# A nanobody against a CtsR helix-turn-helix domain

A tyrosine sat among the leucines and charged side chains of a largely helical site on the target, a CtsR N-terminal HTH domain-containing protein from Bacillota.

Target: MPNLTDYIEEYLKKLLALSSKKFIEIRRRELAGKFDCVPSQINYVLERRFSPERGYLVESRRGGGGCIRIYRIKPEITGSWREALHVHREEGFEPLKVRQLLQRMADEKIISRREYSLLAVVIHDEPYRLSGIEKSYYRKLQRILFNQALEELLKASY

Starting nanobody: QVQLVESGGGLVQAGASLRLSCAASGSISDDRLGIMGWYRQAPGKQRELVAAIFLSDGDTNYADSVKGRFTISRDRAKNMVYLQMNSLKPEDTAVYYCNFISAARRGIGDSWGQGTQVTVSS

Modelled complex:
């Protein structure tokens, strides 16, 4: 028997399939109200059923009282993209490992050579050292910039 | 839970216009997450999306084959959804179905009308 999580998932997938955009946008409170559930249940559905591994990217839009956007990612995204998205989602940013991942993505033609070159600058330490930012601070900035750049690249690829 | 009745179909010549109507029974105006749509099915073919309108913000989507010729709209006060079909072609010949997708506590409602025939002669 389908449960509430299955119904919310089905509804969101129908919306996305019918959208003329590459995303849908919906207020979390509105969705929770319609299904008579708490917003945390919506978060649970998004985390479990709309992950990059399943072909989706979810982001919270600033402003708008809890709006979410759900993007569909092309189903041919390889393990290299999933690995990069994993780095994006978790604390554990290691520039050397990320550089190796980017090299594999470029070799597999998942990203272009130009895209690789730009991202490689973001994960290189020298620009941050030249700015005078202390290492403890610039590591966090480096991770944030890389994650945001990767998200934009992924949205553009759809 | 929602009953849909289509009207406005018929036989017309190529280049003519028709306006299909879908009357909805029940309270679809309160379903801000609902989606109204028109689908069509020609003999021997699968049912295909023609147009959809999101009740939340009025966003619309059209099949490529009808863009620029067909317009979906609604009258919230009358619980009506319309499909204005201009510059009709013989390949538009099909049974046209109104569809309503609702989100409800017990699940997803997926309601269909019985269809209305549109025949476009050359």
């Amino acid at each position: 028997m389908p449960n509430l999580t299955d119904y919310i998932e089905e509804y969101l997938k129908k919306l996305l399939a019918l959208s003329s955009k590459k995303f849908i946008e919906i207020r979390r409170r509105e969705l929770a109200g319609k299904f008579d559930c708490v917003p945390s249940q919506i978060n649970y559905v998004l985390e479990r059923r709309f992950s990059p591994e399943r072909g989706y990217l979810v982001e919270s839009r600033r402003g708008g009282g809890g709006c979410i956007r759900i993007y569909r990612i092309k189903p041919e995204i390889t393990g290299s993209w999933r690995e990069a998205l994993h780095v994006h989602r978790e604390e554990g940013f290691e520039p050397l490992k990320v550089r190796q991942l980017l090299q594999r993505m470029a070799d597999e033609k998942i990203i272009s050579r130009r895209e690789y070159s730009l991202l490689a600058v973001v994960i290189h330490d020298e620009p941050y050292r030249l700015s005078g930012i202390e290492k403890s601070y610039y590591r966090k900035l480096q991770r944030i910039l890389f994650n945001q750049a990767l998200e934009e690249l992924l949205k553009a690829s759809y | 839970q929602v009953q849909l009745v289509e009207s406005g179909g018929g036989l017309v010549q190529a280049g003519a216009s028709l306006r299909l109507s879908c009357a909805a029974s029940g309270s679809i105006s309160d379903d801000r997450l609902g989606i109204m749509g028109w689908y069509r099915q020609a003999p021997g073919k699968q049912r295909e999306l023609v147009a959809a309108i999101f009740l939340s913000d009025g966003d619309t989507n059209y099949a490529d084959s009808v863009k620029g010729r067909f317009t979906i709209s609604r009258d919230r006060a009358k619980n009506m959804v319309y499909l204005q079909m201009n510059s009709l072609k013989p390949e538009d010949t099909a049974v046209y179905y109104c569809n309503f997708i609702s989100a409800a506590r017990r699940g997803i409602g997926d309601s269909w009308g019985q269809g209305t025939q549109v025949t476009v002669s050359s």

All structures and changes in binding here were predicted, not measured. Numbering runs sequentially along each chain. Every replacement was made in the nanobody, and each mutant was compared with the parent, the best design up to then.

## The CDR loops along the helices

In Arg32→Phe/Asp59→Gly/Gly107→Thr, the arginine had formed a salt bridge with target Glu30, while the other two only grazed the target. The modelled complex appeared less stable than the parent's. No reliable pose emerged, and losing the charge pair was one possible cause.

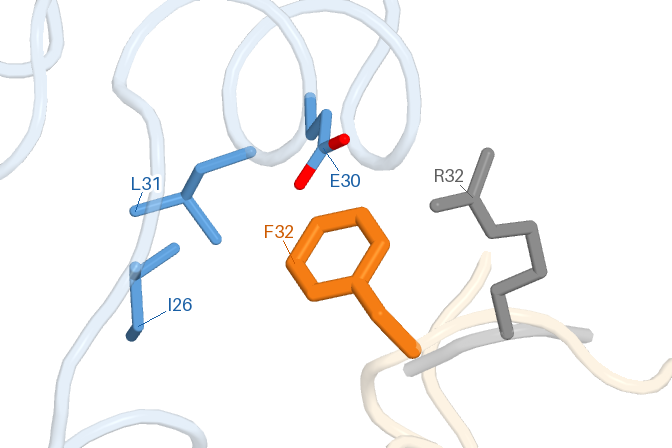
Arg32→Phe near target Ile26, Glu30 and Leu31, with the old side chain gray, the new orange and the target blue. Here and below, any dashes link polar atoms that lie close in one sampled model; the description keeps to bonds found in a majority of the models.

Ser102→Asp/Ala103→Pro changed CDR3, where the serine had no steady contact and the alanine lay against target Tyr11, Lys34 and Phe35, its backbone hydrogen-bonded to Lys34. The mutant was predicted to perform worse. Its placement was uncertain, but proline lacks a backbone NH and may have disrupted that bond.

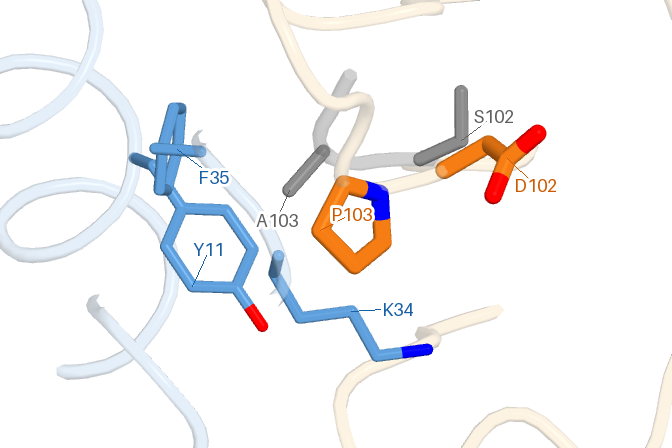
Ser102→Asp/Ala103→Pro near target Tyr11, Lys34 and Phe35.

Phe54→Leu/Asn61→Tyr altered CDR2. The phenylalanine had covered target Leu15, Leu18 and Ser19, and the asparagine had hydrogen-bonded to the Leu18 backbone. The model indicated impaired binding and gave no dependable pose. Tyrosine may have been too bulky for the asparagine's place.

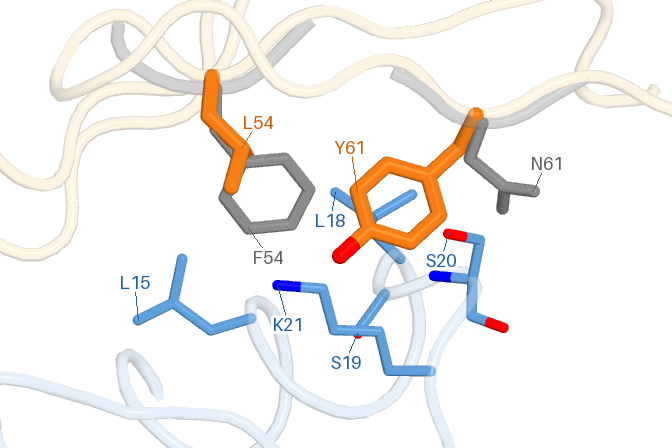
Phe54→Leu/Asn61→Tyr laid onto the parent's pose, near target Leu15, Leu18, Ser19, Ser20 and Lys21.

Phe54→Leu/Ile108→Met paired the same leucine with a change at CDR3 Ile108, which had rested on target Glu10, Tyr11 and Lys14. This binder was expected to bind about as strongly as the parent, which was kept. Methionine preserved those contacts, while leucine no longer reached Leu18. Nanobody Asn61 lost its hydrogen bond, and Asp59 gained bonds to target Ser19 and Ser20. Leucine's tolerance here cast suspicion on the tyrosine in the previous mutant.

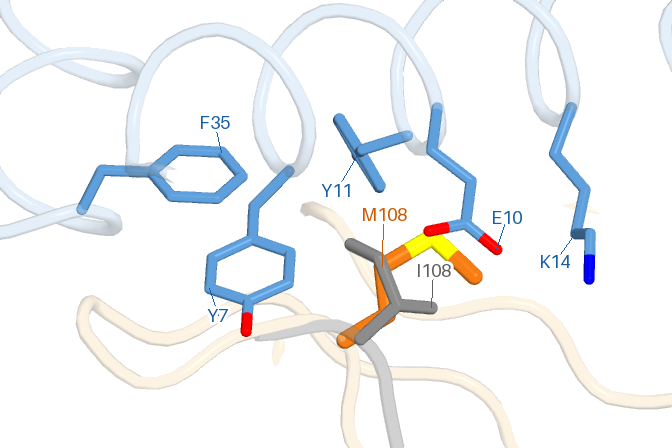
Ile108→Met near target Tyr7, Glu10, Tyr11, Lys14 and Phe35.

## CDR1 and the hydrophobic surface

Asp31→Gln/Leu33→Lys/Ala103→Trp replaced a salt bridge partner of target Lys34, the alanine beside Phe35, and a leucine nestled among target Tyr11, Ile26, Glu30, Leu31 and Lys34. Predicted binding got worse, with no convincing pose. A lost ion pair, a buried charge or an oversized ring could each have contributed.

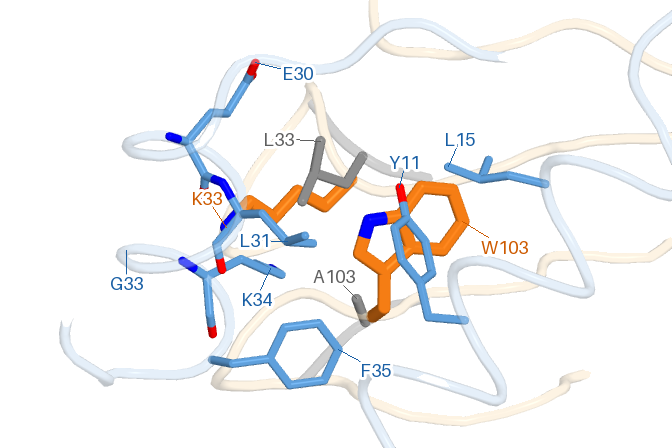
Leu33→Lys/Ala103→Trp laid onto the parent's pose, near target Tyr11, Leu15, Glu30, Leu31, Lys34 and Phe35.

In Ile35→Phe/Gly107→Arg, the isoleucine had touched target Leu15 and Leu18, and the glycine had brushed Tyr7. The computed complex looked less stable than the parent's. Its geometry was unresolved, though either larger side chain might have crowded the interface.

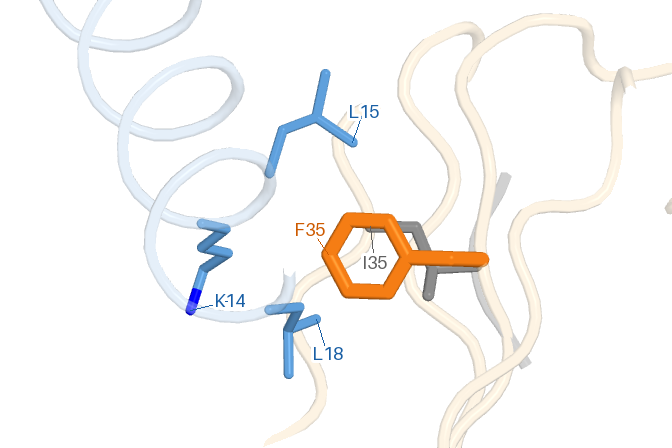
Ile35→Phe laid onto the parent's pose, near target Lys14, Leu15 and Leu18.

Ile35→Met/Asp110→Asn changed that isoleucine again, along with an aspartate at the fringe of target Lys14. The mutant performed worse in the prediction and could not be placed reliably. Methionine's length may have fitted poorly, or the lost negative charge may have mattered.

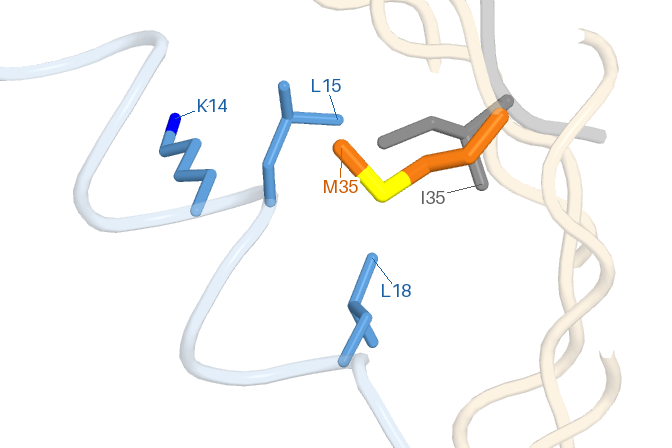
Ile35→Met near target Lys14, Leu15 and Leu18.

Phe54→Asn/Asn61→Tyr/Arg106→Gly revisited the CDR2 pair around target Leu18 and removed an arginine that skimmed Tyr7. The model returned impaired binding, without a trustworthy pose. Besides the suspect tyrosine, a polar asparagine probably made a poor cover for the target's leucines.

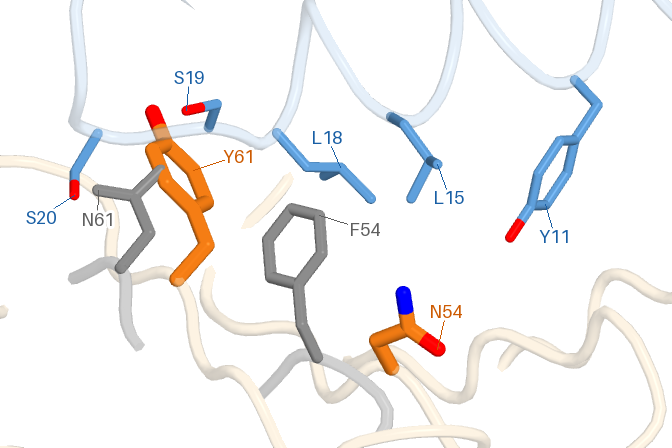
Phe54→Asn/Asn61→Tyr near target Tyr11, Leu15, Leu18, Ser19 and Ser20.

Leu33→Asn/Ile35→Arg replaced the CDR1 side chains facing target Leu31 and Leu15, respectively. This binder was predicted to bind more weakly. No pose was dependable, but burying polar groups against hydrocarbon costs them their hydration, a plausible penalty here.

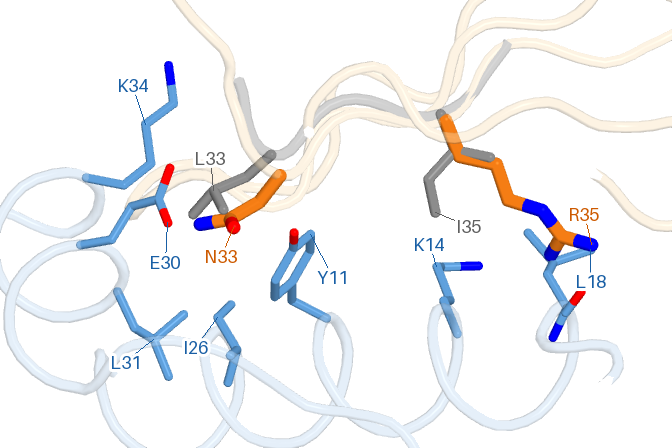
Leu33→Asn/Ile35→Arg laid onto the parent's pose, near target Tyr11, Lys14, Leu18, Ile26, Glu30, Leu31 and Lys34.

Arg32→Thr/Phe54→Trp/Ile108→Asn involved all the CDR loops, at their contacts with target Glu30, the Leu15 patch and Tyr11. Modelled binding worsened and the pose was uncertain. The missing charge, added bulk and reduced hydrophobic contact could not be told apart as causes.

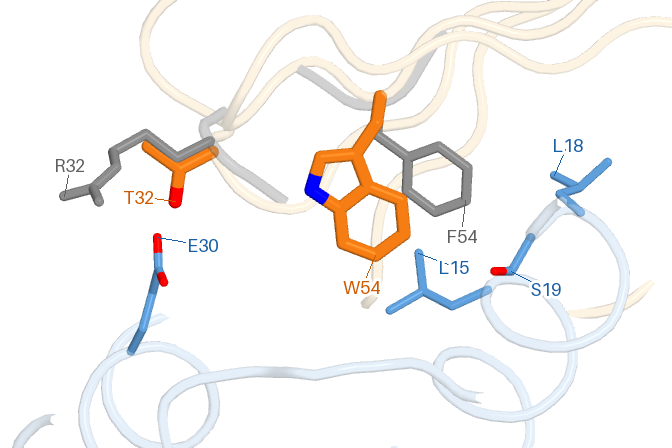
Arg32→Thr/Phe54→Trp laid onto the parent's pose, near target Leu15, Leu18, Ser19 and Glu30.

Leu33→Ile/Gly107→Ala made small changes to the leucine beside target Leu31 and the glycine near Tyr7. The predicted complex appeared less stable, with no settled pose. The pocket may have needed leucine's exact shape, or CDR3 a backbone conformation that only glycine adopts easily.

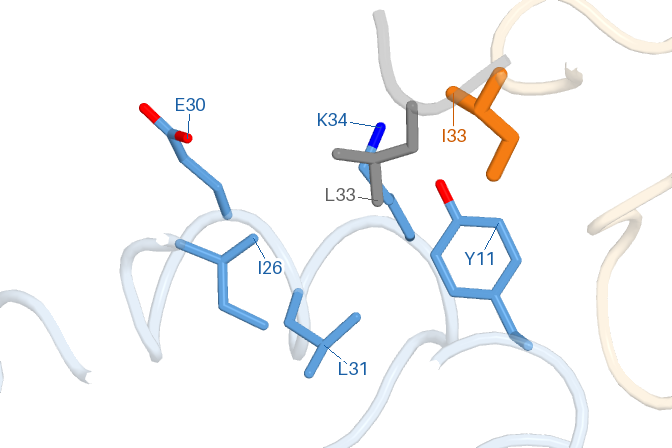
Leu33→Ile near target Tyr11, Ile26, Glu30, Leu31 and Lys34.

## The rim and CDR3

In Arg32→Lys/Thr60→Ser, the arginine had paired with target Glu30 and the threonine had made a backbone hydrogen bond to Ser20. The mutant was computed to perform on par with the parent and was not adopted. Serine kept the bond, while lysine hardly reached Glu30, suggesting that this salt bridge was dispensable. A new bond from nanobody Asp59 to the Ser20 backbone may have compensated.

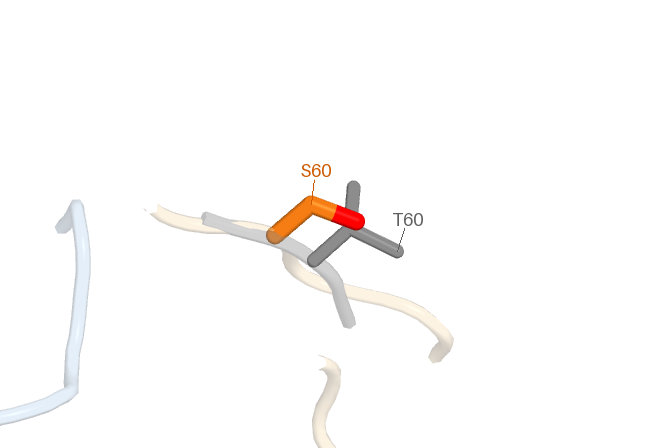
Thr60→Ser, with no target residue close enough to draw.

Ile35→Val/Arg105→Pro changed the isoleucine on target Leu15 and Leu18 and an arginine salt-bridged to Asp36. The model showed greatly improved binding, and this mutant became the parent. Valine kept both leucine contacts, and proline lay against Asp36 without the charge pair. Nanobody Leu33 lost its packing against target Tyr11. The contacts did not explain the gain, though proline may have stiffened CDR3, or valine fitted more easily.

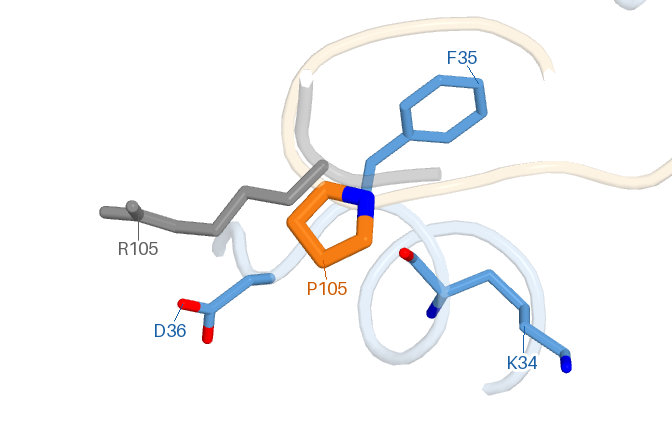
Arg105→Pro near target Lys34, Phe35 and Asp36.

Thr60→Phe/Ala103→Thr enlarged the residue bonded to target Ser20 and the alanine against Tyr11, Lys34 and Phe35. This binder was expected to bind far more weakly than the new parent. No credible pose remained. As with proline and tryptophan, threonine may have overfilled the alanine's space, although the phenylalanine could also have been responsible.

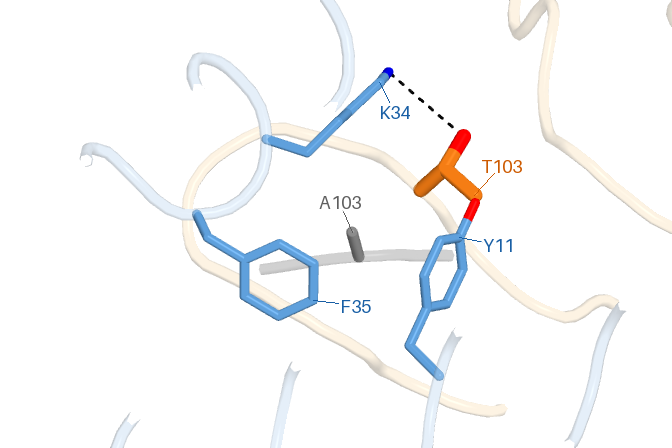
Ala103→Thr near target Tyr11, Lys34 and Phe35.

In Ser56→Gly/Ile101→Tyr/Ile108→Val, the serine had no steady contact, Ile101 touched target Tyr11, and Ile108 spanned Glu10, Tyr11 and Lys14. Predicted binding got better, and these replacements were carried forward. Tyrosine reached both Tyr11 and Lys14, valine met Tyr7 and Tyr11, and glycine made no lasting contact. The broader ring may have covered the helix better, with valine making room.

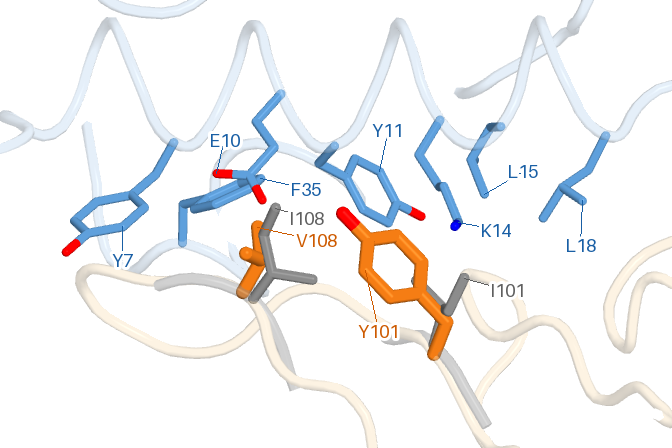
Ile101→Tyr/Ile108→Val near target Tyr7, Glu10, Tyr11, Lys14, Leu15, Leu18 and Phe35.

## The flanks and CDR2

Ser29→Leu/Gly109→Ile replaced CDR1 and CDR3 residues that made no steady target contact. The modelled complex appeared more stable, making this the parent. Neither new side chain held the target either. Nanobody Pro105 regained a contact with target Asp36 lost in the previous step, while Asp59 lost a bond to the Ser20 backbone. Any benefit was presumably indirect, through loop shape.

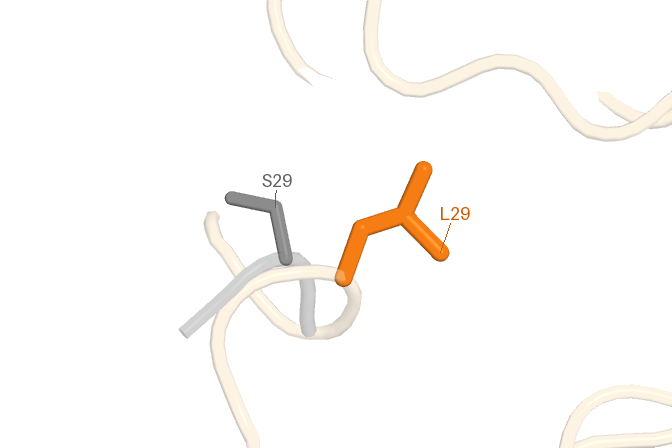
Ser29→Leu, with no target residue close enough to draw.

In Asp59→Lys/Asn61→Lys/Ala104→Asp, the aspartate had hydrogen-bonded to target Ser20, the asparagine to the Leu18 backbone, and the alanine had grazed Lys34 and Phe35. The mutant was predicted to perform worse. Lys59 approached target Lys21, probably repelling it, and Lys61 bonded to the Ala17 backbone instead. Asp104 stayed marginal, while nanobody Val35 and Tyr101 both lost target Leu15.

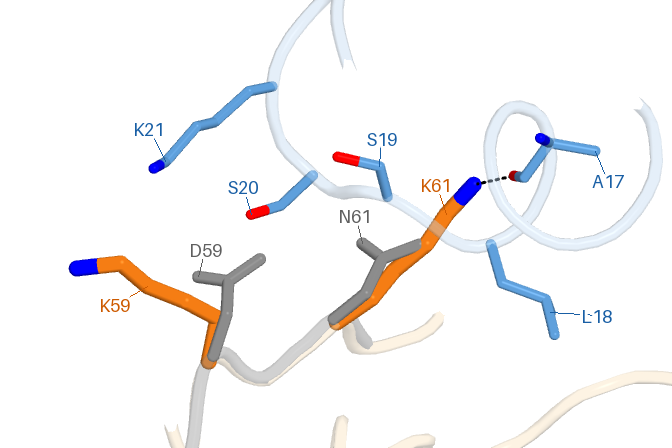
Asp59→Lys/Asn61→Lys near target Ala17, Leu18, Ser19, Ser20 and Lys21.

Phe54→Lys/Ser102→Leu changed the ring over target Leu15, Leu18 and Ser19 and a serine that brushed Tyr11 and Lys34. The model indicated impaired binding. Lysine retained only Leu15, which nanobody Val35 and Tyr101 again lost, and Leu102 stayed peripheral. A charged side chain probably suited this hydrophobic patch poorly.

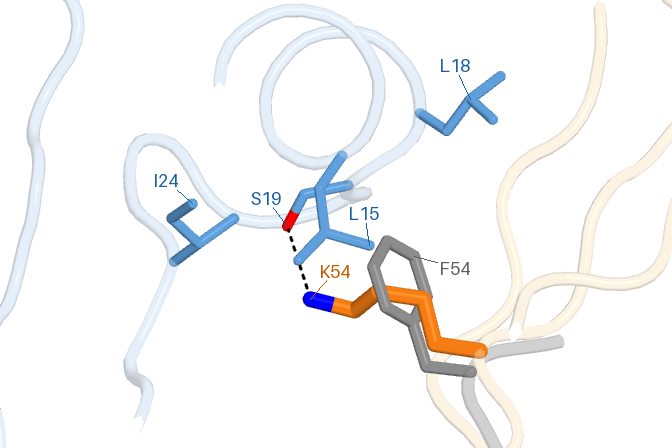
Phe54→Lys near target Leu15, Leu18, Ser19 and Ile24.

## The interface as a whole

The best design carried Ser29→Leu/Ile35→Val/Ser56→Gly/Ile101→Tyr/Arg105→Pro/Ile108→Val/Gly109→Ile. It was predicted to bind far better than the starting nanobody, with a confidently modelled interface.

Final nanobody: QVQLVESGGGLVQAGASLRLSCAASGSILDDRLGVMGWYRQAPGKQRELVAAIFLGDGDTNYADSVKGRFTISRDRAKNMVYLQMNSLKPEDTAVYYCNFYSAAPRGVIDSWGQGTQVTVSS

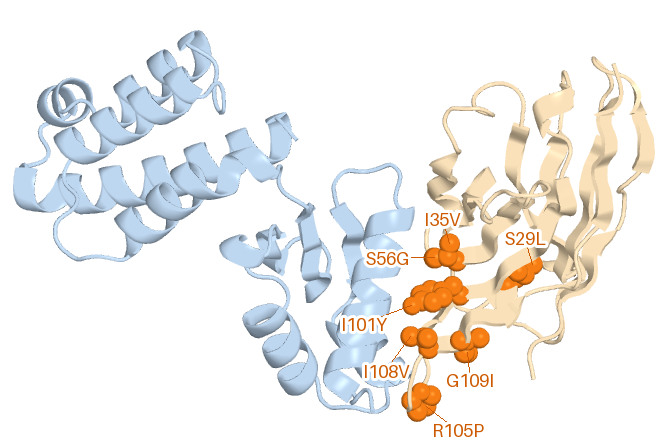
The final complex, with the target pale blue, the nanobody pale orange and the changed side chains as orange spheres.

Since replacements always came in groups, individual preferences remained inferences. The predictions favored hydrophobic cover for target Leu15 and Leu18, from a compact Val35, framework Leu49 and Phe54, where leucine was also tolerated. Around target Tyr11, they favored Leu33, an aromatic Tyr101 and a small Ala103, with Pro105, Gly107 and Val108 shaping CDR3.

At the rim, the favored design paired Asp31, Arg32 and Asp57 with target Lys34, Glu30 and Lys21, respectively, while Asp59, Thr60 and Asn61 hydrogen-bonded to the target's Leu18–Ser20 stretch. The predictions argued against polar or charged side chains at nanobody positions 33, 35 and 54, extra bulk at 35, 60, 61, 103 and 107, and positive charge beside target Lys21.